# Shaping a minibinder for a ribosomal subunit interface protein

The target is a ribosomal subunit interface protein from Spirochaetales, and the sequence used here may be a single domain of it.

Target sequence: MNVTIKSVHFDASESTREFLEERLQKIDFATDKIVDLDFTLTREKDHQFEIEAKLHFRWGLRAVVKTKSYDLNQGIHELVDKVDMKVRKEVEKVQEHKA

The starting 76-residue minibinder: GKKVVVELEDEDGEKYEVEYVFDEDETRRDLINELIGASEWYIEQLRKSDDPKRLRRLMKRFYAMKEVYLEQIEKA

Co-folded model of the target and the binder:
């Protein structure tokens, strides 16, 4: 799984990047099923952050999840939870359940 | 991004929708490489399965994915 983190209209600190990477441990169960996971952290004019993740699964599915927050770390936490839920749902759809 | 919606069946025969979201700036070469990678995944799943119902569902899903990517490649 390849992970990228891009920031727009601000410079994300090292601690912010480390926080996101630590939160991503939630999806370690699915790293062999994801080709790319691309985060975009955007500071908007109203002092909100938009956090976006683009998912590319090995079976060709491509999806986007987003959240907005005035607190960057809270937004990252919420977005990673959405990614976790989306990944679990999509993995369930392609897994064999008869075992 | 551009959305493509496909209807598929789960293992119980229940229908569900899958949305593909493509970036408008993806190159034709990128889309071809992604189609190849996804096709390799489906071939690997076919090798692992000995259940005829599973094989039929895998082939239907593989075909649907192929058509989605070929359409995007034509537009790129």
């Amino acid at each position: 799984m390849n992970v990228t983190i891009k920031s727009v209209h601000f410079d994300a600190s090292e601690s912010t990047r480390e926080f996101l990477e630590e939160r991503l441990q939630k999806i370690d169960f699915a790293t062999d099923k994801i080709v790319d996971l691309d985060f975009t952290l955007t500071r908007e004019k109203d002092h909100q952050f938009e956090i976006e993740a683009k998912l590319h699964f090995r079976w060709g599915l491509r999806a986007v999840v987003k959240t907005k927050s005035y607190d960057l770390n809270q937004g990252i936490h919420e977005l990673v939870d959405k990614v976790d839920m989306k990944v679990r749902k999509e993995v369930e759809k392609v897994q064999e359940h008869k075992a | 991004g551009k959305k493509v919606v496909v209807e598929l069946e789960d293992e119980d025969g229940e229908k569900y929708e899958v949305e593909y979201v493509f970036d408008e700036d993806e190159t034709r070469r990128d889309l071809i490489n992604e189609l190849i990678g996804a096709s390799e995944w489906y071939i690997e799943q076919l090798r692992k399965s000995d259940d005829p119902k599973r094989l039929r569902r895998l082939m239907k899903r593989f075909y649907a994915m192929k058509e989605v990517y070929l359409e995007q490649i034509e537009k790129a």

The site spans target strand residues from Lys54 to Val64, the loop between them bearing Arg58 and Trp59, and a helix end and tail running from Glu90 to His97. All structures here are computed models, and the binding outcomes are predictions drawn from them, not measurements.

Each design makes one replacement in the binder and is compared with the parent sequence, meaning the best one so far.

## Around the target's Trp59 and Arg62

What does Tyr69Lys do in the binder's second helix? It is expected to hurt. Tyrosine rests against the target's Gly60 and hydrogen-bonds to its backbone. Lysine keeps the contact but loses the bond and brings positive charge near the target's Arg62, which may explain why Arg62 also loses its salt bridge to binder Asp23.

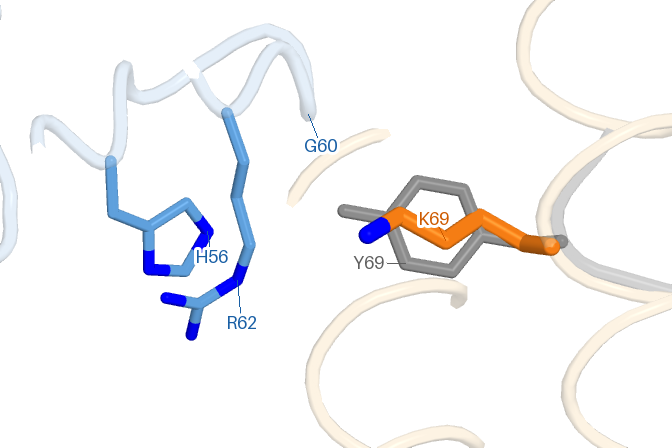
Tyr69Lys near target His56, Gly60 and Arg62, with the old side chain gray, the new one orange and target residues blue. Only one of the repeated predictions is pictured each time, with dashes for its possible hydrogen bonds; the text goes by what most predictions agree on, which may be fewer bonds.

How does Ala38Glu fare in the first helix? The predicted loss is large. Alanine sits against the target's Trp59, whereas the glutamate design cannot be placed reliably. A longer, charged side chain probably fits poorly against that ring.

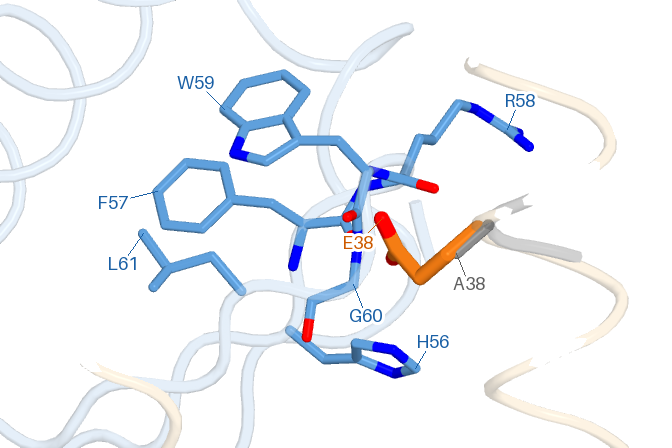
Ala38Glu laid onto the parent's pose, with target His56 through Leu61.

What about Glu34Arg, a turn earlier in that helix? This is expected to hurt badly. Glutamate touches the target's His56 and forms a salt bridge with its Arg62. No dependable complex emerges with arginine, plausibly because attraction to Arg62 becomes repulsion.

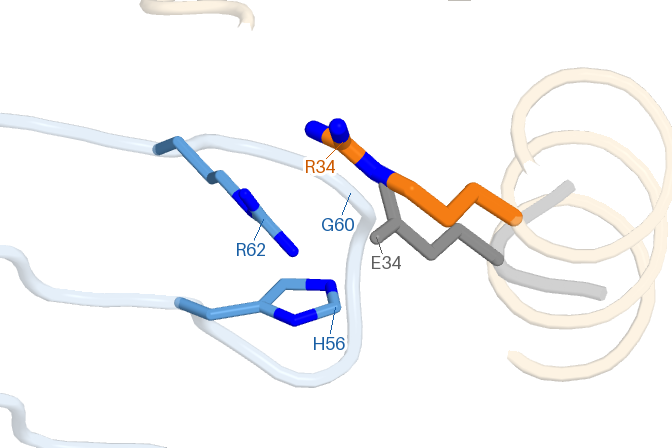
Glu34Arg with target His56, Gly60 and Arg62.

## The target's tail and strand edge

What follows from Arg54Lys in the second helix? The result is a predicted loss. Arginine lies along the target's Glu96 and donates a hydrogen bond to the backbone of its Val94. Lysine leaves the binding arrangement uncertain, suggesting that positive charge alone is not enough here.

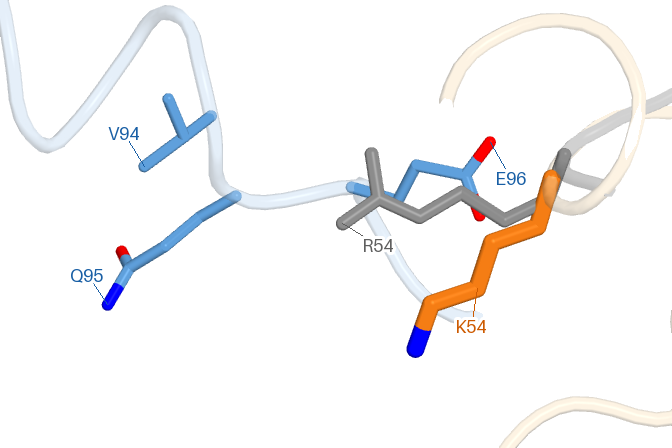
Arg54Lys with target Val94, Gln95 and Glu96.

How does the binder's second strand take Phe22Tyr? A large loss is predicted. Phenylalanine leans against the target's Arg62, but the tyrosine design finds no convincing placement. The added hydroxyl may lack room or a polar partner, though the contacts do not settle this.

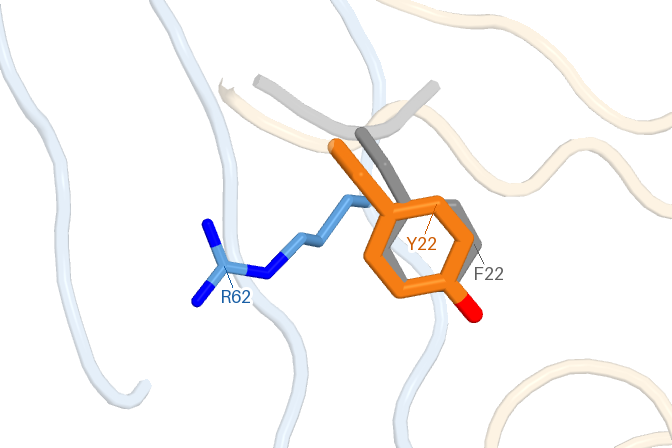
Phe22Tyr with target Arg62.

What happens with Tyr69Asn? It is expected to hurt greatly, and the modelled complex becomes unreliable. Asparagine can form hydrogen bonds but is probably too short to reach the target's Gly60 as tyrosine does. Both replacements at this position point to the value of a ring with a hydroxyl at its tip.

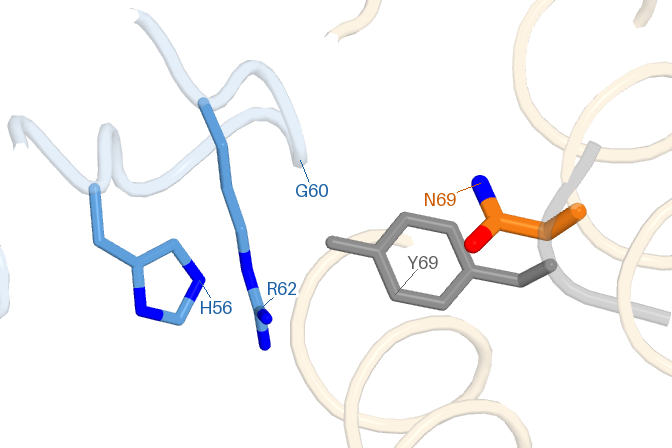
Tyr69Asn with target His56, Gly60 and Arg62.

What is the effect of Asp51Gln, in the loop before the second helix? It brings a predicted loss. Aspartate sits near the target's like-charged Glu96, while neutral glutamine only grazes Glu96 and His97. Binder Glu11 also loses its hydrogen bond to the His97 backbone, and that cost may outweigh any relief from repulsion.

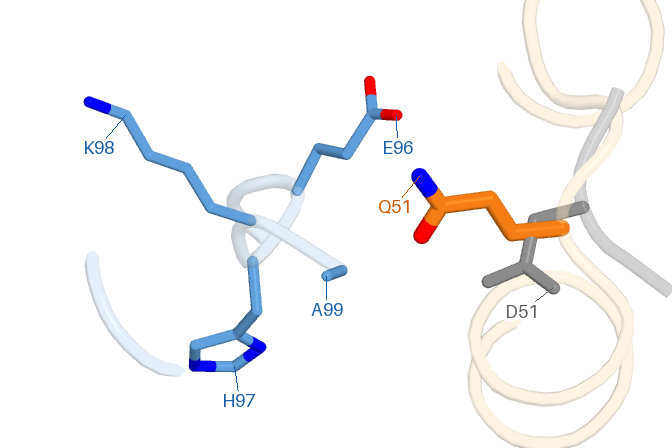
Asp51Gln with target Glu96, His97, Lys98 and Ala99.

And Glu17Lys, on the second strand? The expected loss is large. Glutamate only brushes the target's Lys93, yet with lysine the binder has no trustworthy position on the target. Repulsion between the lysines is possible, but so faint a contact hardly explains the size of the change.

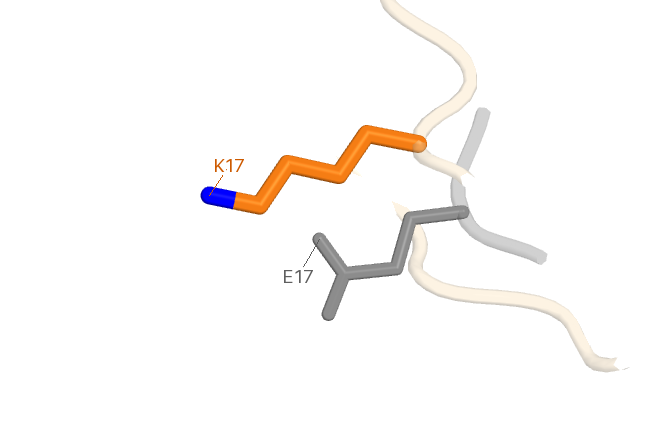
Glu17Lys, with no target residue near enough to be drawn.

Where does Val18Leu, next along the strand, lead? It is expected to hurt severely. Valine meets the target's Leu61, and the leucine design yields no clear binding arrangement. Both are hydrophobic, so shape is the likelier cause: valine is shorter, and its branching close to the backbone suits strands.

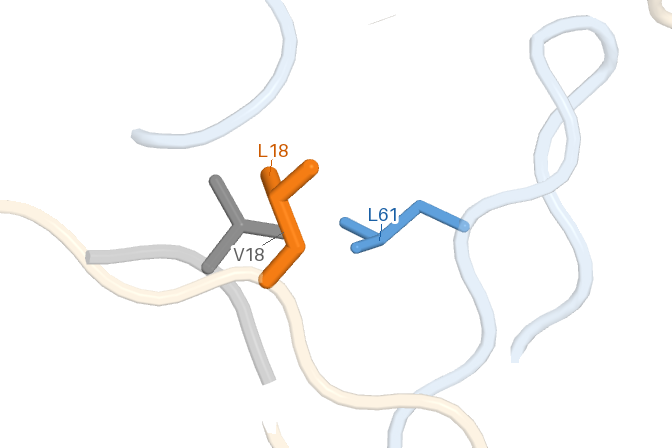
Val18Leu with target Leu61.

What does Arg54Phe do? It gives a large predicted gain and is carried into the parent sequence. Arginine's hydrogen bond to the target's Val94 disappears, and the ring lies against target Gln95 and Glu96. Binder Ser49 now hydrogen-bonds to Glu96, and binder Arg57 to the backbone of target Lys93 and Gln95.

The ring seems to seat the tail where these neighbours can reach it. The bond from binder Glu11 to target His97 is lost here too, so it is not indispensable.

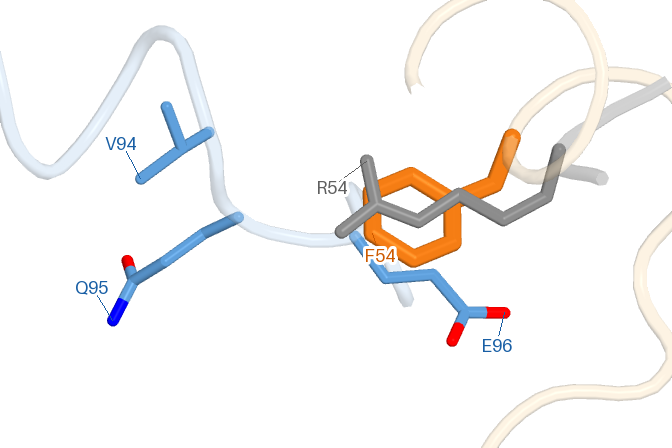
Arg54Phe with target Val94, Gln95 and Glu96.

## The Trp59 loop and the neighbouring tail

How does Met65Leu fare in the second helix? It is expected to hurt. Methionine just skims the target's Trp59, while leucine presses against its Gly60. Binder Tyr20 and Tyr69 lose their packing with Gly60, and binder Phe22 with target Arg62, suggesting that the branched side chain disturbs several contacts to make one.

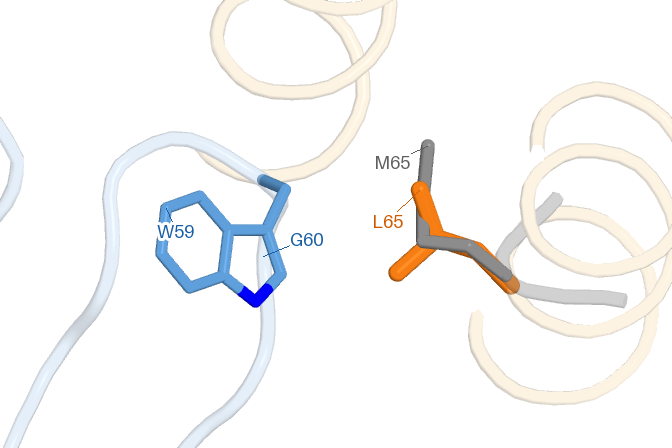
Met65Leu with target Trp59 and Gly60.

What does Ala38Glu do now that the parent sequence carries Phe54? Again the predicted loss is large, and the complex is poorly defined. The changes at the target's tail apparently cannot compensate for putting glutamate where alanine meets target Trp59.

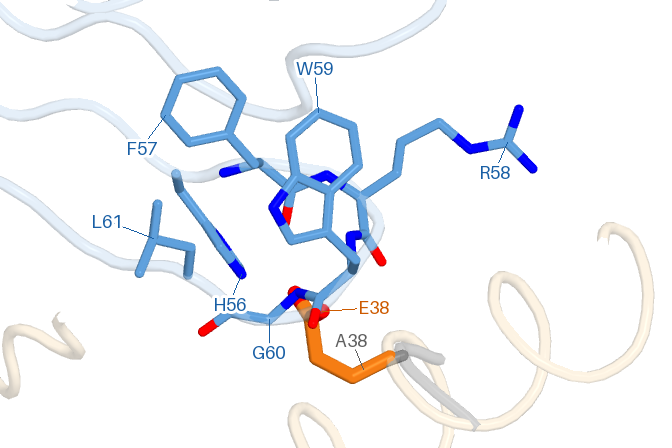
Ala38Glu in the Phe54 binder, laid onto the parent's pose, with target His56 through Leu61.

What comes of Phe54Gln? It is expected to hurt heavily. The ring that covers the target's Gln95 and Glu96 is gone, and no reliable placement remains. Phenylalanine does best at this position and arginine does better than lysine, so a broad, flat group may matter more than charge or hydrogen bonding.

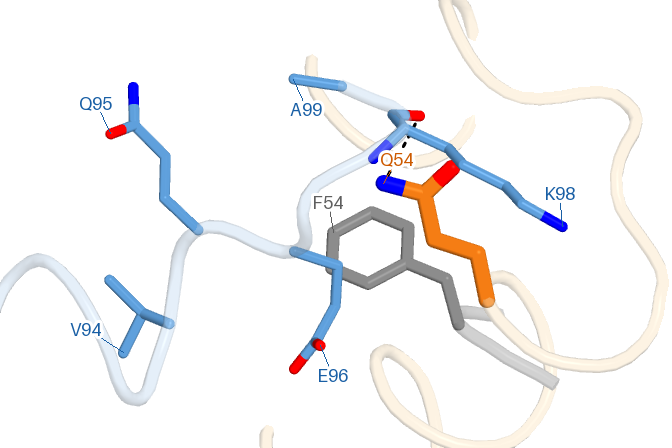
Phe54Gln with target Val94, Gln95, Glu96, Lys98 and Ala99.

How about Ala38Trp? A large predicted loss follows. Tryptophan offers far more nonpolar surface than alanine, yet the binder no longer settles convincingly against the target's Trp59. Since both a charged and an aromatic replacement fare poorly, limited space is the simplest inference.

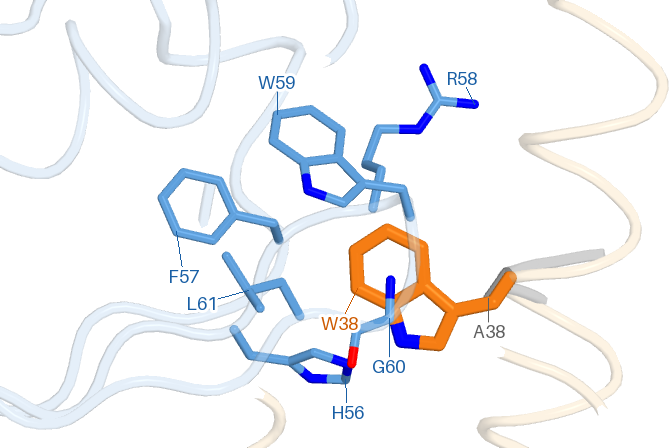
Ala38Trp laid onto the parent's pose, with target His56 through Leu61.

What does Gly37Asp do in the first helix? It is expected to help, and it joins Phe54 in the parent sequence. Both glycine and aspartate make only glancing contact with the target's Arg58, so no new contact explains the gain. Longer-range attraction to Arg58, or a steadier helix without glycine, could contribute.

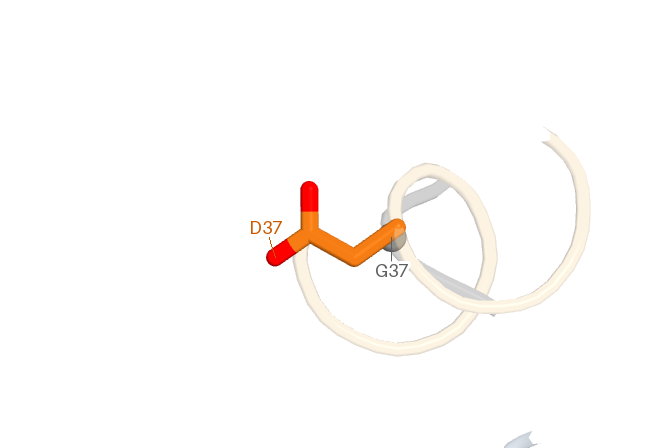
Gly37Asp, with no target residue within drawing range.

What changes with Tyr42His, further along that helix? Predicted binding is about the same, and the parent sequence keeps tyrosine. Either ring rests against the target's Trp59, suggesting that this contact tolerates a smaller aromatic side chain.

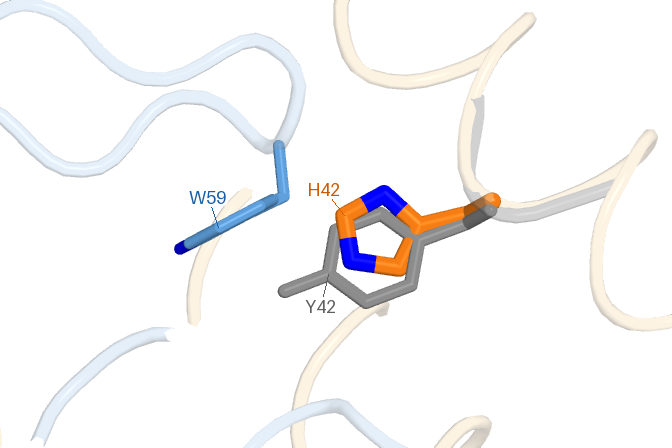
Tyr42His with target Trp59.

## Along the target's Arg62 strand

What is the outcome of Val21Tyr on the second strand? It is a predicted loss. Both residues make a backbone hydrogen bond with the target's Arg62 and touch its Val64, and tyrosine also reaches target Lys54. The contacts do not explain the loss, though the compact valine may simply fit better between the paired strands.

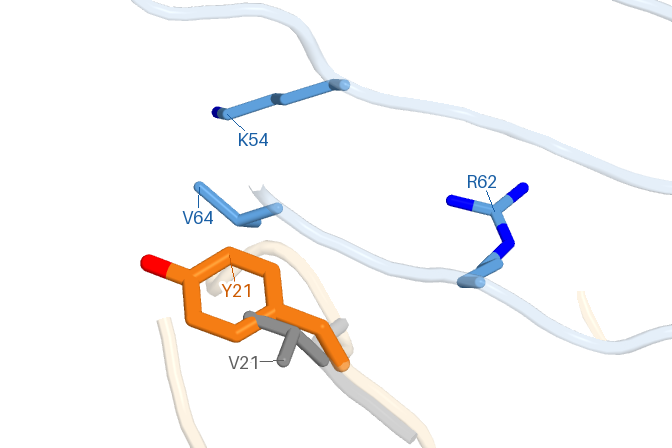
Val21Tyr with target Lys54, Arg62 and Val64.

How does Glu26Leu fare in the loop after that strand? It is expected to help and is kept. Glutamate's salt bridge with the target's Arg62 gives way to nonpolar contact with the same residue. Binder Asp23 and Glu34 still pair with that arginine, so covering its hydrocarbon portion may be worth more than a third negative charge.

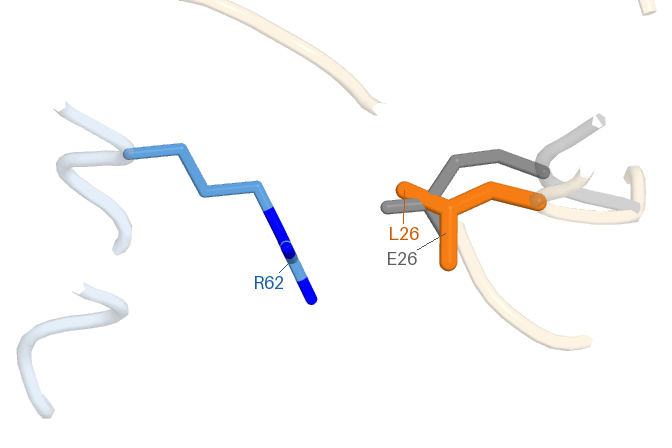
Glu26Leu with target Arg62.

## The whole interface

The best design overall is Glu26Leu + Gly37Asp + Arg54Phe. It shows a large predicted gain over the start, and its interface is modelled with confidence.

Its sequence is: GKKVVVELEDEDGEKYEVEYVFDEDLTRRDLINELIDASEWYIEQLRKSDDPKFLRRLMKRFYAMKEVYLEQIEKA

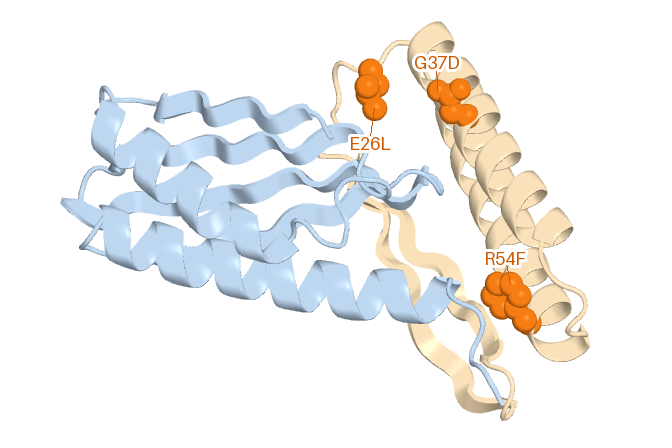
The final complex, with the target pale blue, the binder pale orange and side chains that differ from the start shown as orange spheres.

Along the target's strand, the predictions favor compact valines at binder positions 18 and 21, with Val21 pairing backbone to backbone with target Arg62. That arginine is best served by a mixture: negative charge from binder Asp23 and Glu34, and nonpolar cover from Phe22 and Leu26.

Around the target's Trp59 and Gly60, they favor a small alanine at binder position 38, a ring at 42, methionine at 65 and tyrosine at 69, with aspartate preferred to glycine at 37. Binder Tyr20 and Trp41 also line this region, although neither is varied.

At the target's tail, they favor phenylalanine at binder position 54, supported by hydrogen bonds from Ser49 and Arg57. Binder Leu58 and Arg61 also meet target Val94, and Arg61 forms a salt bridge with target Glu90.

The predictions argue against positive charge at binder positions 17, 34 and 69, larger side chains at 18, 21, 22 and 38, and lysine or glutamine at 54. They also caution against judging one contact in isolation: removing a like charge or adding a contact can accompany a predicted loss, and giving up a salt bridge can bring a predicted gain.